# Tuning a nanobody against a RelE/ParE family toxin

The target is a type II toxin-antitoxin system RelE/ParE family toxin from Synechococcales.

Target sequence: MTLPEVRFLPEALEELLETQRWYGMCEPALANDFAQTVASAVERIRHSPQSFPLIHGRIRRLVLSRFPYAIYFREQGAEILVIALHGRQDPRRWQRRS

Starting nanobody, numbered sequentially along the chain: QVQLVESGGGLVQAGGSLRLSCAASGFTSPILYMAWYRQAPGKEREWVAAIWTSDGDIKYADSVKGRFTISRDNAKNTVYLQMNSLKPEDTAVYYCYVISNSVYWGQGTQVTVSA

Folding the sequences together gives this model.
């Protein structure tokens, strides 16, 4: 069985890129750690999406280690859709991104 | 099918130069970020250089500033790393990293710098 493809919504990509640039402005080592943490998280989601708790409807959350951010995602057919990368954001902002 | 293929690695003497390439193919969405990382034996993978494709912003790790130059060929979706004045501490597997509709890693190319 082929592992599902993980795809980011455009808004989630913007959040990823902004956060990565922000850490790079502060300290390049943090940007390194952040990129690795996100990549590892995407692989964990790809391999075991249902091991992460449902937090609202079909949306699951993975809290990043060492960073105050989480990846919000849901399964959609044969793929996994990342709908947000947020810290303490208003949940209604990403709930509308189904 | 998305593919990242690194090339250009090899053995070089200290003070020498190498040019790494990462050819990105199979992408149906725009590439938004292209970067090089490296991992020396027994160490964590570390960021080396990156290009933000939307505005052309380029950043380097302090350890390579002035010696390495990252560039891209927009027409070919290829990113390059020109590595000059190589030191033994630059020895590592160099990985291409891309953000597009997801995050992607290449399989790496070995760079070995002998004293």
């Amino acid at each position: 069985m082929t592992l599902p493809e993980v795809r980011f919504l455009p808004e989630a990509l913007e959040e990823l890129l902004e956060t990565q640039r922000w850490y790079g402005m502060c300290e390049p080592a943090l940007a390194n750690d952040f990129a690795q943490t996100v990549a590892s998280a995407v692989e964990r989601i790809r391999h075991s999406p249902q091991s992460f708790p449902l937090i609202h409807g079909r949306i699951r959350r993975l809290v990043l280690s060492r960073f105050p951010y989480a990846i919000y995602f849901r399964e959609q057919g044969a793929e996994i859709l990342v709908i947000a990368l947020h810290g303490r954001q208003d949940p209604r902002r990403w709930q509308r991104r189904s | 099918q998305v593919q990242l293929v690194e090339s250009g690695g090899g053995l070089v003497q200290a003070g020498g130069s190498l040019r790494l390439s990462c050819a990105a193919s199979g992408f149906t969405s725009p590439i938004l970020y292209m970067a090089w990382y490296r991992q020396a034996p027994g160490k964590e993978r570390e960021w080396v250089a990156a290009i933000w494709t939307s505005d052309g912003d380029i950043k380097y790790a302090d350890s390579v500033k002035g010696r390495f130059t990252i560039s891209r060929d927009n027409a070919k979706n290829t990113v390059y790393l020109q590595m000059n004045s190589l030191k033994p501490e630059d020895t590592a597997v160099y990985y291409c990293y891309v953000i597009s509709n997801s995050v992607y890693w290449g399989q790496g190319t070995q760079v070995t710098v002998s004293a």

All structures and effects on binding described here are computer predictions, not laboratory measurements.

1. Q: What does the swap Y33D do in the nanobody's CDR1? A: The predicted effect is strongly negative. In the starting design, Tyr33 rests against Leu17 on a target helix, but with aspartate the model finds no reliable binding arrangement. A short, charged side chain is probably a poor substitute for an aromatic ring beside leucine. The starting sequence remains the working design.

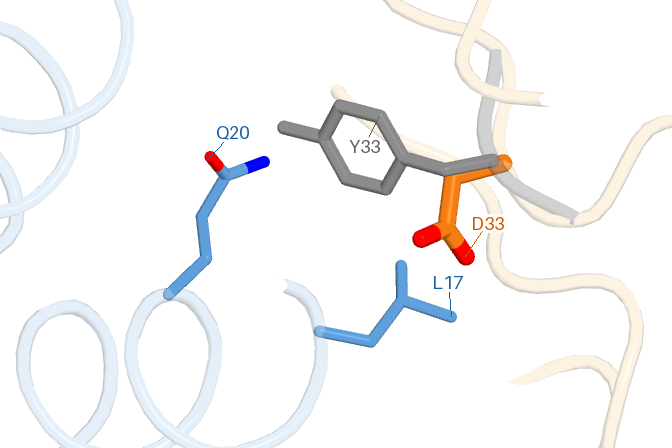
Y33D is laid onto the earlier design's pose near target Leu17 and Gln20, with the old side chain gray, the new one orange and target residues blue. Here and below, any dashes link polar atoms that lie close in one sampled model; the text follows the consensus of the predictions, so the two can differ.

2. Q: How do N101D and Y104K fare together in CDR3? A: Their predicted effect is very negative, and both are dropped. The nanobody's Asn101 makes a backbone-to-backbone hydrogen bond with Phe8 on a target strand, while its Tyr104 has no consistent partner. The variant cannot be placed with confidence, and the old contacts do not reveal which swap is responsible.

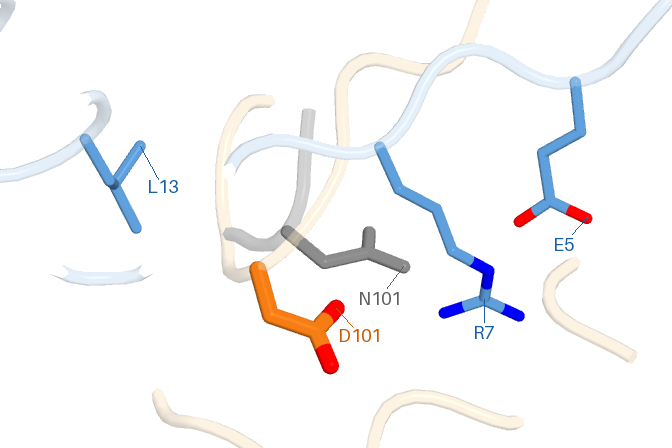
N101D is shown with target Glu5, Arg7 and Leu13.

3. Q: What happens with Y33R in CDR1? A: This swap has a large negative predicted effect. The contact between Tyr33 and target Leu17 gives way to an uncertain complex. Since either charge fares badly here, the position seems to value the tyrosine's ring or shape. The working design is unchanged.

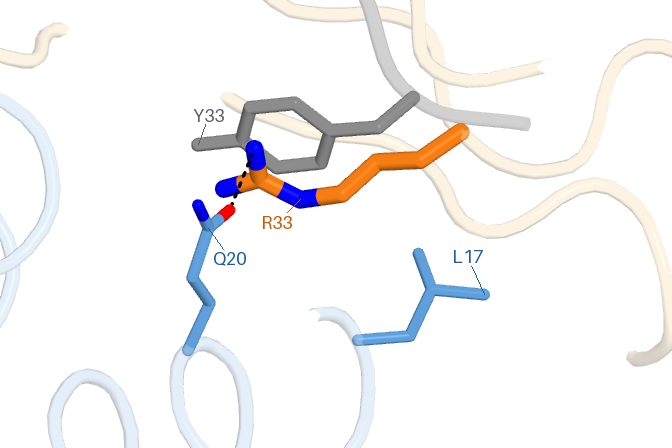
Y33R is shown with target Leu17 and Gln20.

4. Q: What comes of combining S100A, N101D and V103L in CDR3? A: The predicted effect is neutral. Nanobody Ala100 only grazes target Leu13, as serine did, and Asp101 preserves the backbone bond to target Phe8. Leu103 keeps valine's contact with target Val42 and also reaches Phe8, though with no net gain. None of the swaps is kept, but aspartate at 101 can evidently be tolerated.

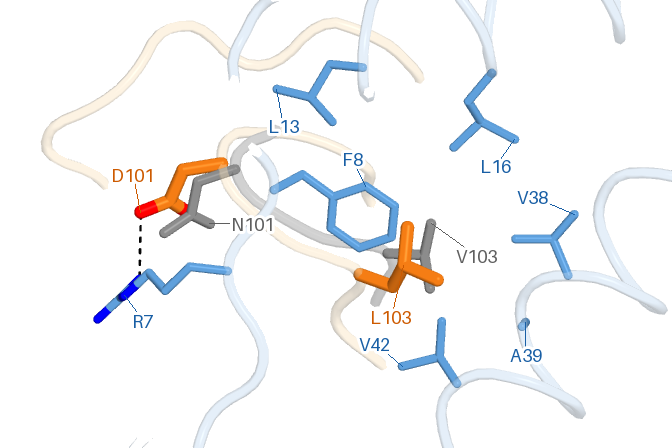
V103L and N101D are shown with target residues including Arg7, Phe8 and Val42.

5. Q: How does the nanobody respond to L32I and Y33A in CDR1, plus N101P in CDR3? A: The predicted effect is sharply negative, so all are discarded. Leu32 and Tyr33 originally cover target Leu17, with Leu32 also touching target Leu13, but the variant has no dependable pose. Alanine removes the ring, and proline lacks the backbone NH that could bond to target Phe8. Either might matter, though no swap is isolated.

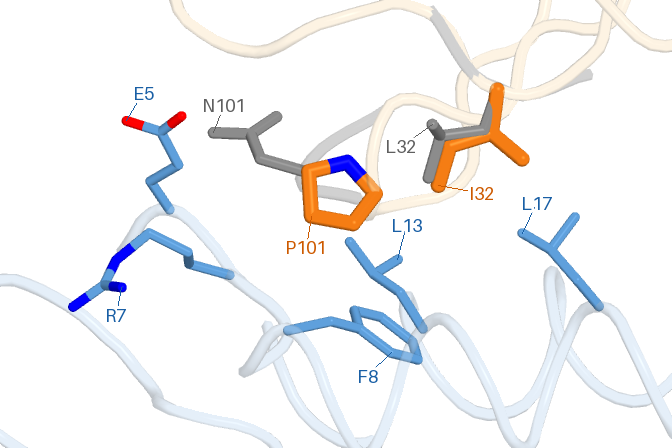
N101P and L32I are laid onto the earlier design's pose near target Arg7, Phe8, Leu13 and Leu17.

6. Q: What about D55E and D57T in CDR2, with Y104K in CDR3? A: The predicted effect is negative. Both nanobody aspartates form salt bridges with target Arg21, and after the swaps the model cannot settle on a complex. Glutamate retains the charge at 55, whereas threonine gives it up at 57. That loss is a plausible cause, but so is Lys104, also present in variant 2. The working design stays.

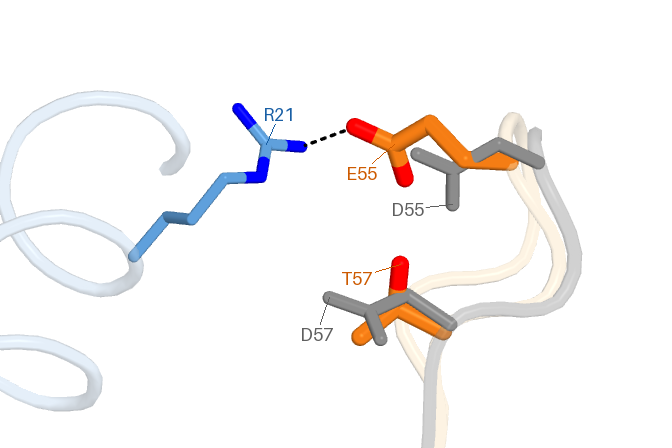
D55E and D57T are shown with target Arg21.

7. Q: Where do S54R in CDR2 and S102R in CDR3 lead? A: They lead to a heavily negative predicted effect and are not kept. Nanobody Ser54 lies just within reach of target Arg21, and Ser102 hydrogen-bonds to the backbone of target Val6. With the arginines, no convincing pose emerges. Each brings bulk and positive charge near a target arginine, Arg21 or Arg7, so crowding or repulsion may contribute.

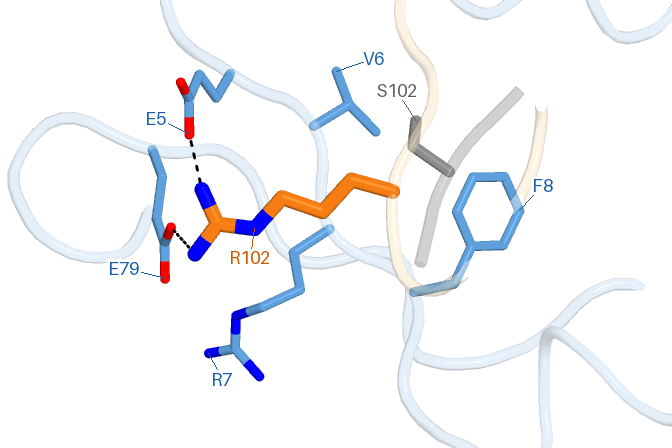
S102R is shown with target residues including Glu5, Val6, Arg7 and Phe8.

8. Q: What is the result of L32R in CDR1 with W52Y and D55E in CDR2? A: The predicted effect is positive, and this variant becomes the working design. Nanobody Arg32 gives up leucine's contact with target Leu13 but stays against Leu17 and adds a salt bridge to Glu14. Tyr52 lies against target Arg21, as tryptophan did, and gains a hydrogen bond to Gln20. Glu55 maintains the salt bridge to target Arg21, while Tyr33 leaves target Leu17. The new polar pairings along the helix probably help, although the credit belongs to the set.

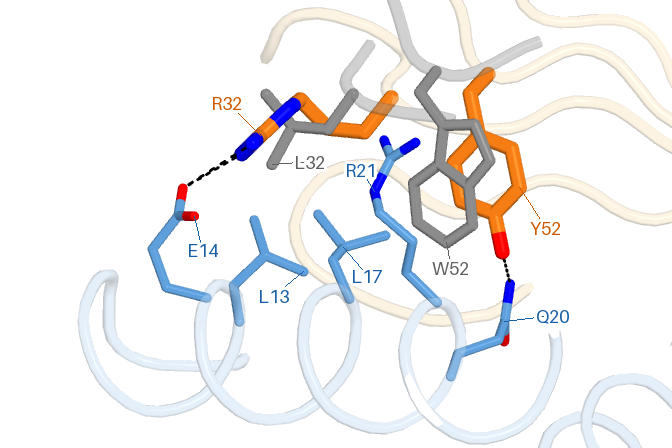
W52Y and L32R are shown with target Leu13, Glu14, Leu17, Gln20 and Arg21.

9. Q: How do Y33H in CDR1 and I99S in CDR3 affect the design? A: The predicted effect is strongly negative. In the working design, Tyr33 now leans on target Gln20, and Ile99 sits against target Leu16 and Leu17. The variant yields no trustworthy pose. Serine would leave those leucines poorly covered, and histidine offers a smaller, more polar ring, so either could be costly. Both swaps are dropped.

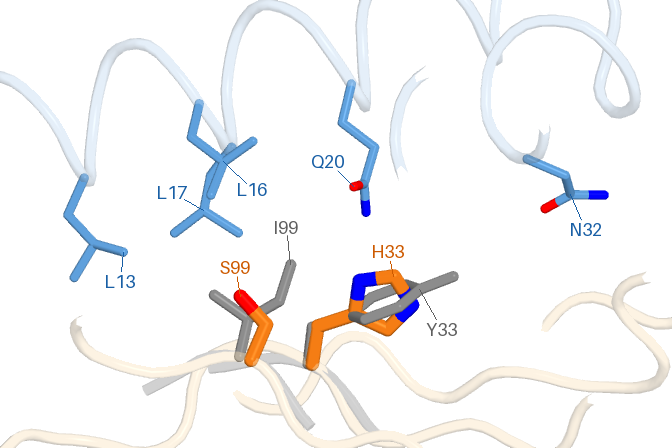
Y33H and I99S are laid onto the earlier design's pose near target Leu16, Leu17 and Gln20.

10. Q: What do the neighboring CDR3 swaps S102V and V103L do? A: Together they have a positive predicted effect, and both join the working design. Nanobody Val102 trades serine's hydrogen bond to the target's Val6 backbone for close contact with Glu5 and Arg7. Leu103 meets target Phe8, where valine touched Ala39 and Val42. Nonpolar contact along the strand may be worth more than the lost bond. Leu103 was also in the neutral variant 4, so any benefit from it may depend on its surroundings.

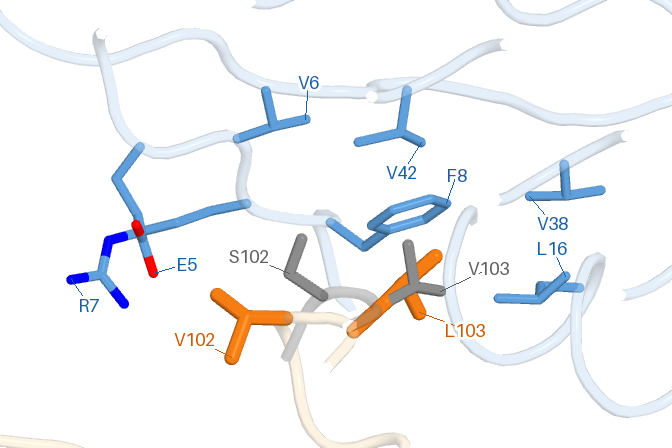
V103L and S102V are shown with target residues including Glu5, Arg7, Phe8 and Val42.

11. Q: What does N101D do by itself in the current CDR3? A: Its predicted effect is positive, and the swap is carried forward. Nanobody Asp101 keeps the backbone bond to target Phe8 and now lies against target Arg7, forming a salt bridge. Nearby, Leu103 reaches target Leu16, and Tyr104 touches and hydrogen-bonds to target Glu5. Charge pairing is a likely explanation, but it seems to need the right setting: the same swap brings neither this bridge nor a gain in variant 4, and variant 2 fares badly.

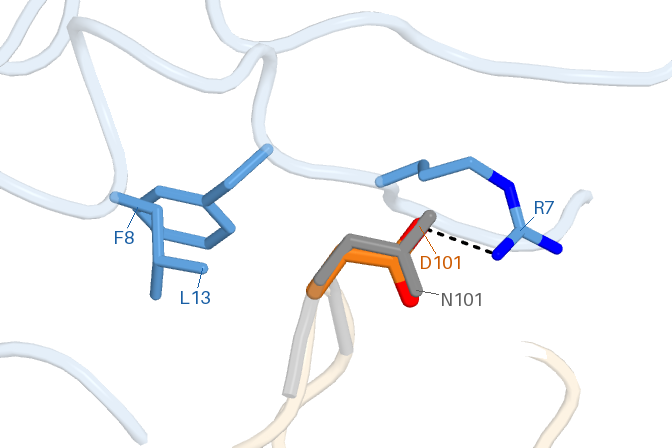
N101D is shown with target Arg7, Phe8 and Leu13.

12. Q: How does R32H in CDR1 work out alongside D101I in CDR3? A: The predicted effect is very negative, leaving the working design as it is. Nanobody His32 touches target Leu13 and Leu17 but loses the salt bridge to Glu14. Ile101 retains the backbone bond to target Phe8 and the contact with Arg7, without the charge pairing. The pose also shifts, separating nanobody Tyr37 from target Gln36 and Tyr97 from target Ala39, and breaking Tyr52's bond to target Gln20. Contact alone apparently cannot replace the paired charges.

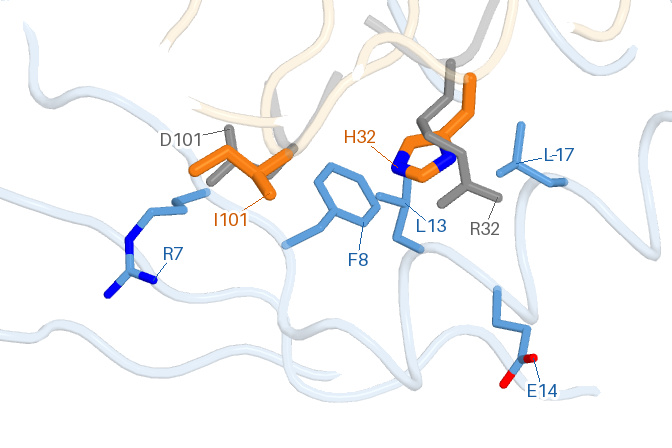
D101I and R32H are shown with target Arg7, Phe8, Leu13, Glu14 and Leu17.

13. Q: What follows from Y52R in CDR2 and L103I in CDR3? A: A large negative effect is predicted, and neither swap stays. Nanobody Arg52 loses tyrosine's hydrogen bond to target Gln20, instead touching Leu17 and bonding to its backbone. It also remains against target Arg21, putting like charges together. Ile103 keeps target Phe8 but misses Leu16, perhaps because it branches closer to the backbone. Elsewhere, Tyr33 no longer rests on target Gln20, nor Tyr104 on target Glu5, so the cost may be spread across the interface.

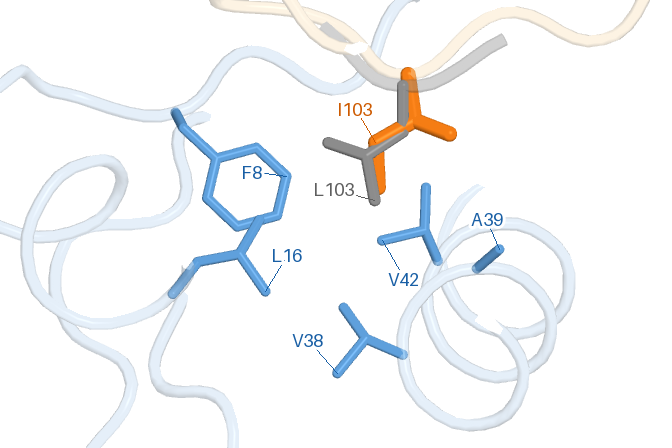
L103I is shown with target residues including Phe8, Leu16 and Val42.

14. Q: How about Y52T in CDR2 with D101K in CDR3? A: Here the predicted effect is severely negative, and the pair is set aside. The model no longer places the nanobody reliably. Threonine is probably too short to reproduce Tyr52's contacts with target Gln20 and Arg21, while lysine puts a positive charge where Asp101 paired with target Arg7. Their separate costs are unknown.

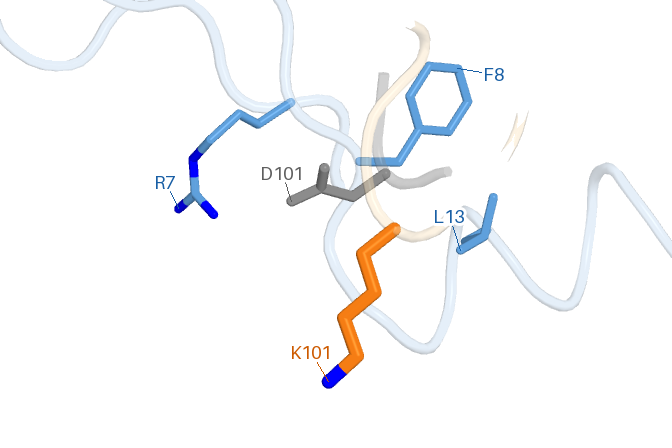
D101K is shown with target Arg7, Phe8 and Leu13.

15. Q: What happens when R32H in CDR1 is paired with V102Q in CDR3? A: The predicted effect is strongly negative. Nanobody His32 stays on target Leu17 but again lacks the salt bridge to Glu14. Gln102 keeps valine's contacts with target Glu5 and Arg7, adding a hydrogen bond to Glu5 and contact with Val6. Around it, Asp101 fits less snugly against target Arg7, Tyr104 loses its bond to target Glu5, and Leu103 exchanges target Leu16 for Ala39. An extra hydrogen bond need not improve the whole interface, and the working design stands.

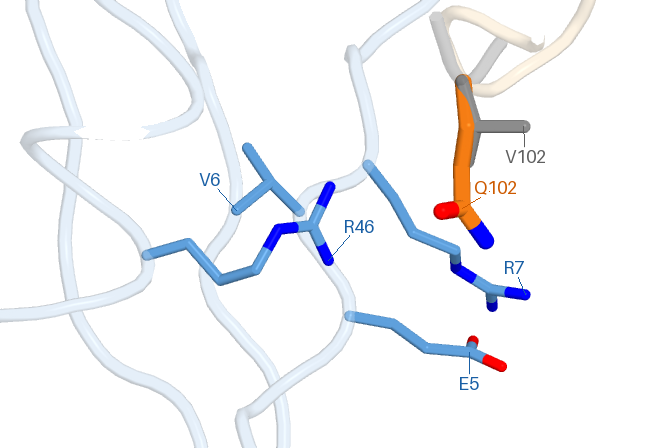
V102Q is shown with target Glu5, Val6, Arg7 and Arg46.

16. Q: What do I99T and Y104H do in CDR3? A: Their predicted effect is negative, so neither is adopted. Ile99 nestles against target Leu16 and Leu17, whereas threonine only skims Leu13 and Leu16. Nanobody His104 preserves the hydrogen bond to target Glu5 but loses tyrosine's close fit against it. Leu103 also loses target Leu16, although Tyr52 gains closer contact with target Gln20. Thinner coverage of the leucines is a plausible cause, consistent with variant 9.

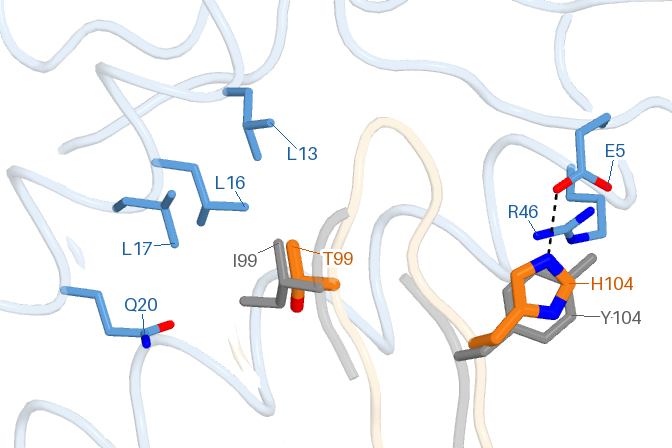
I99T and Y104H are shown with target residues including Glu5, Leu13, Leu16 and Leu17.

The best design overall is variant 11, carrying L32R, W52Y, D55E, N101D, S102V and V103L. Its predicted effect relative to the start is strongly positive, and its interface is modelled with confidence.

Final sequence: QVQLVESGGGLVQAGGSLRLSCAASGFTSPIRYMAWYRQAPGKEREWVAAIYTSEGDIKYADSVKGRFTISRDNAKNTVYLQMNSLKPEDTAVYYCYVISDVLYWGQGTQVTVSA

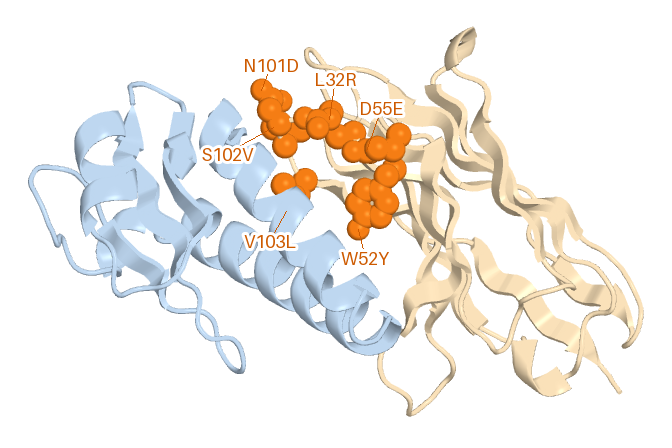
The final complex shows the target in pale blue and the nanobody in pale orange, with side chains that differ from the start as orange spheres.

So what does this target want? The predictions favor a nonpolar center bordered by matched charges. Nanobody Ile99 and Leu103 cover target Leu16, Leu17 and Phe8. Around them, nanobody Arg32 pairs with target Glu14, Glu55 and Asp57 with target Arg21, and Asp101 with target Arg7. Position 101 also needs a backbone able to bond to target Phe8, with compact Val102 beside it.

Tyrosines suit the polar edges: nanobody Tyr33 and Tyr52 at target Gln20, and Tyr104 at target Glu5. Further along, the nanobody's Tyr37, Trp47, Tyr97 and Trp105 lie against the helical surface from target Pro28 to Ala39, though these positions are never varied.

The predictions argue against a charge at nanobody position 33. With less certainty, since these swaps come in combinations, they also disfavor small polar residues at 99, proline at 101, histidine at 32, and positive side chains facing target Arg7 or Arg21.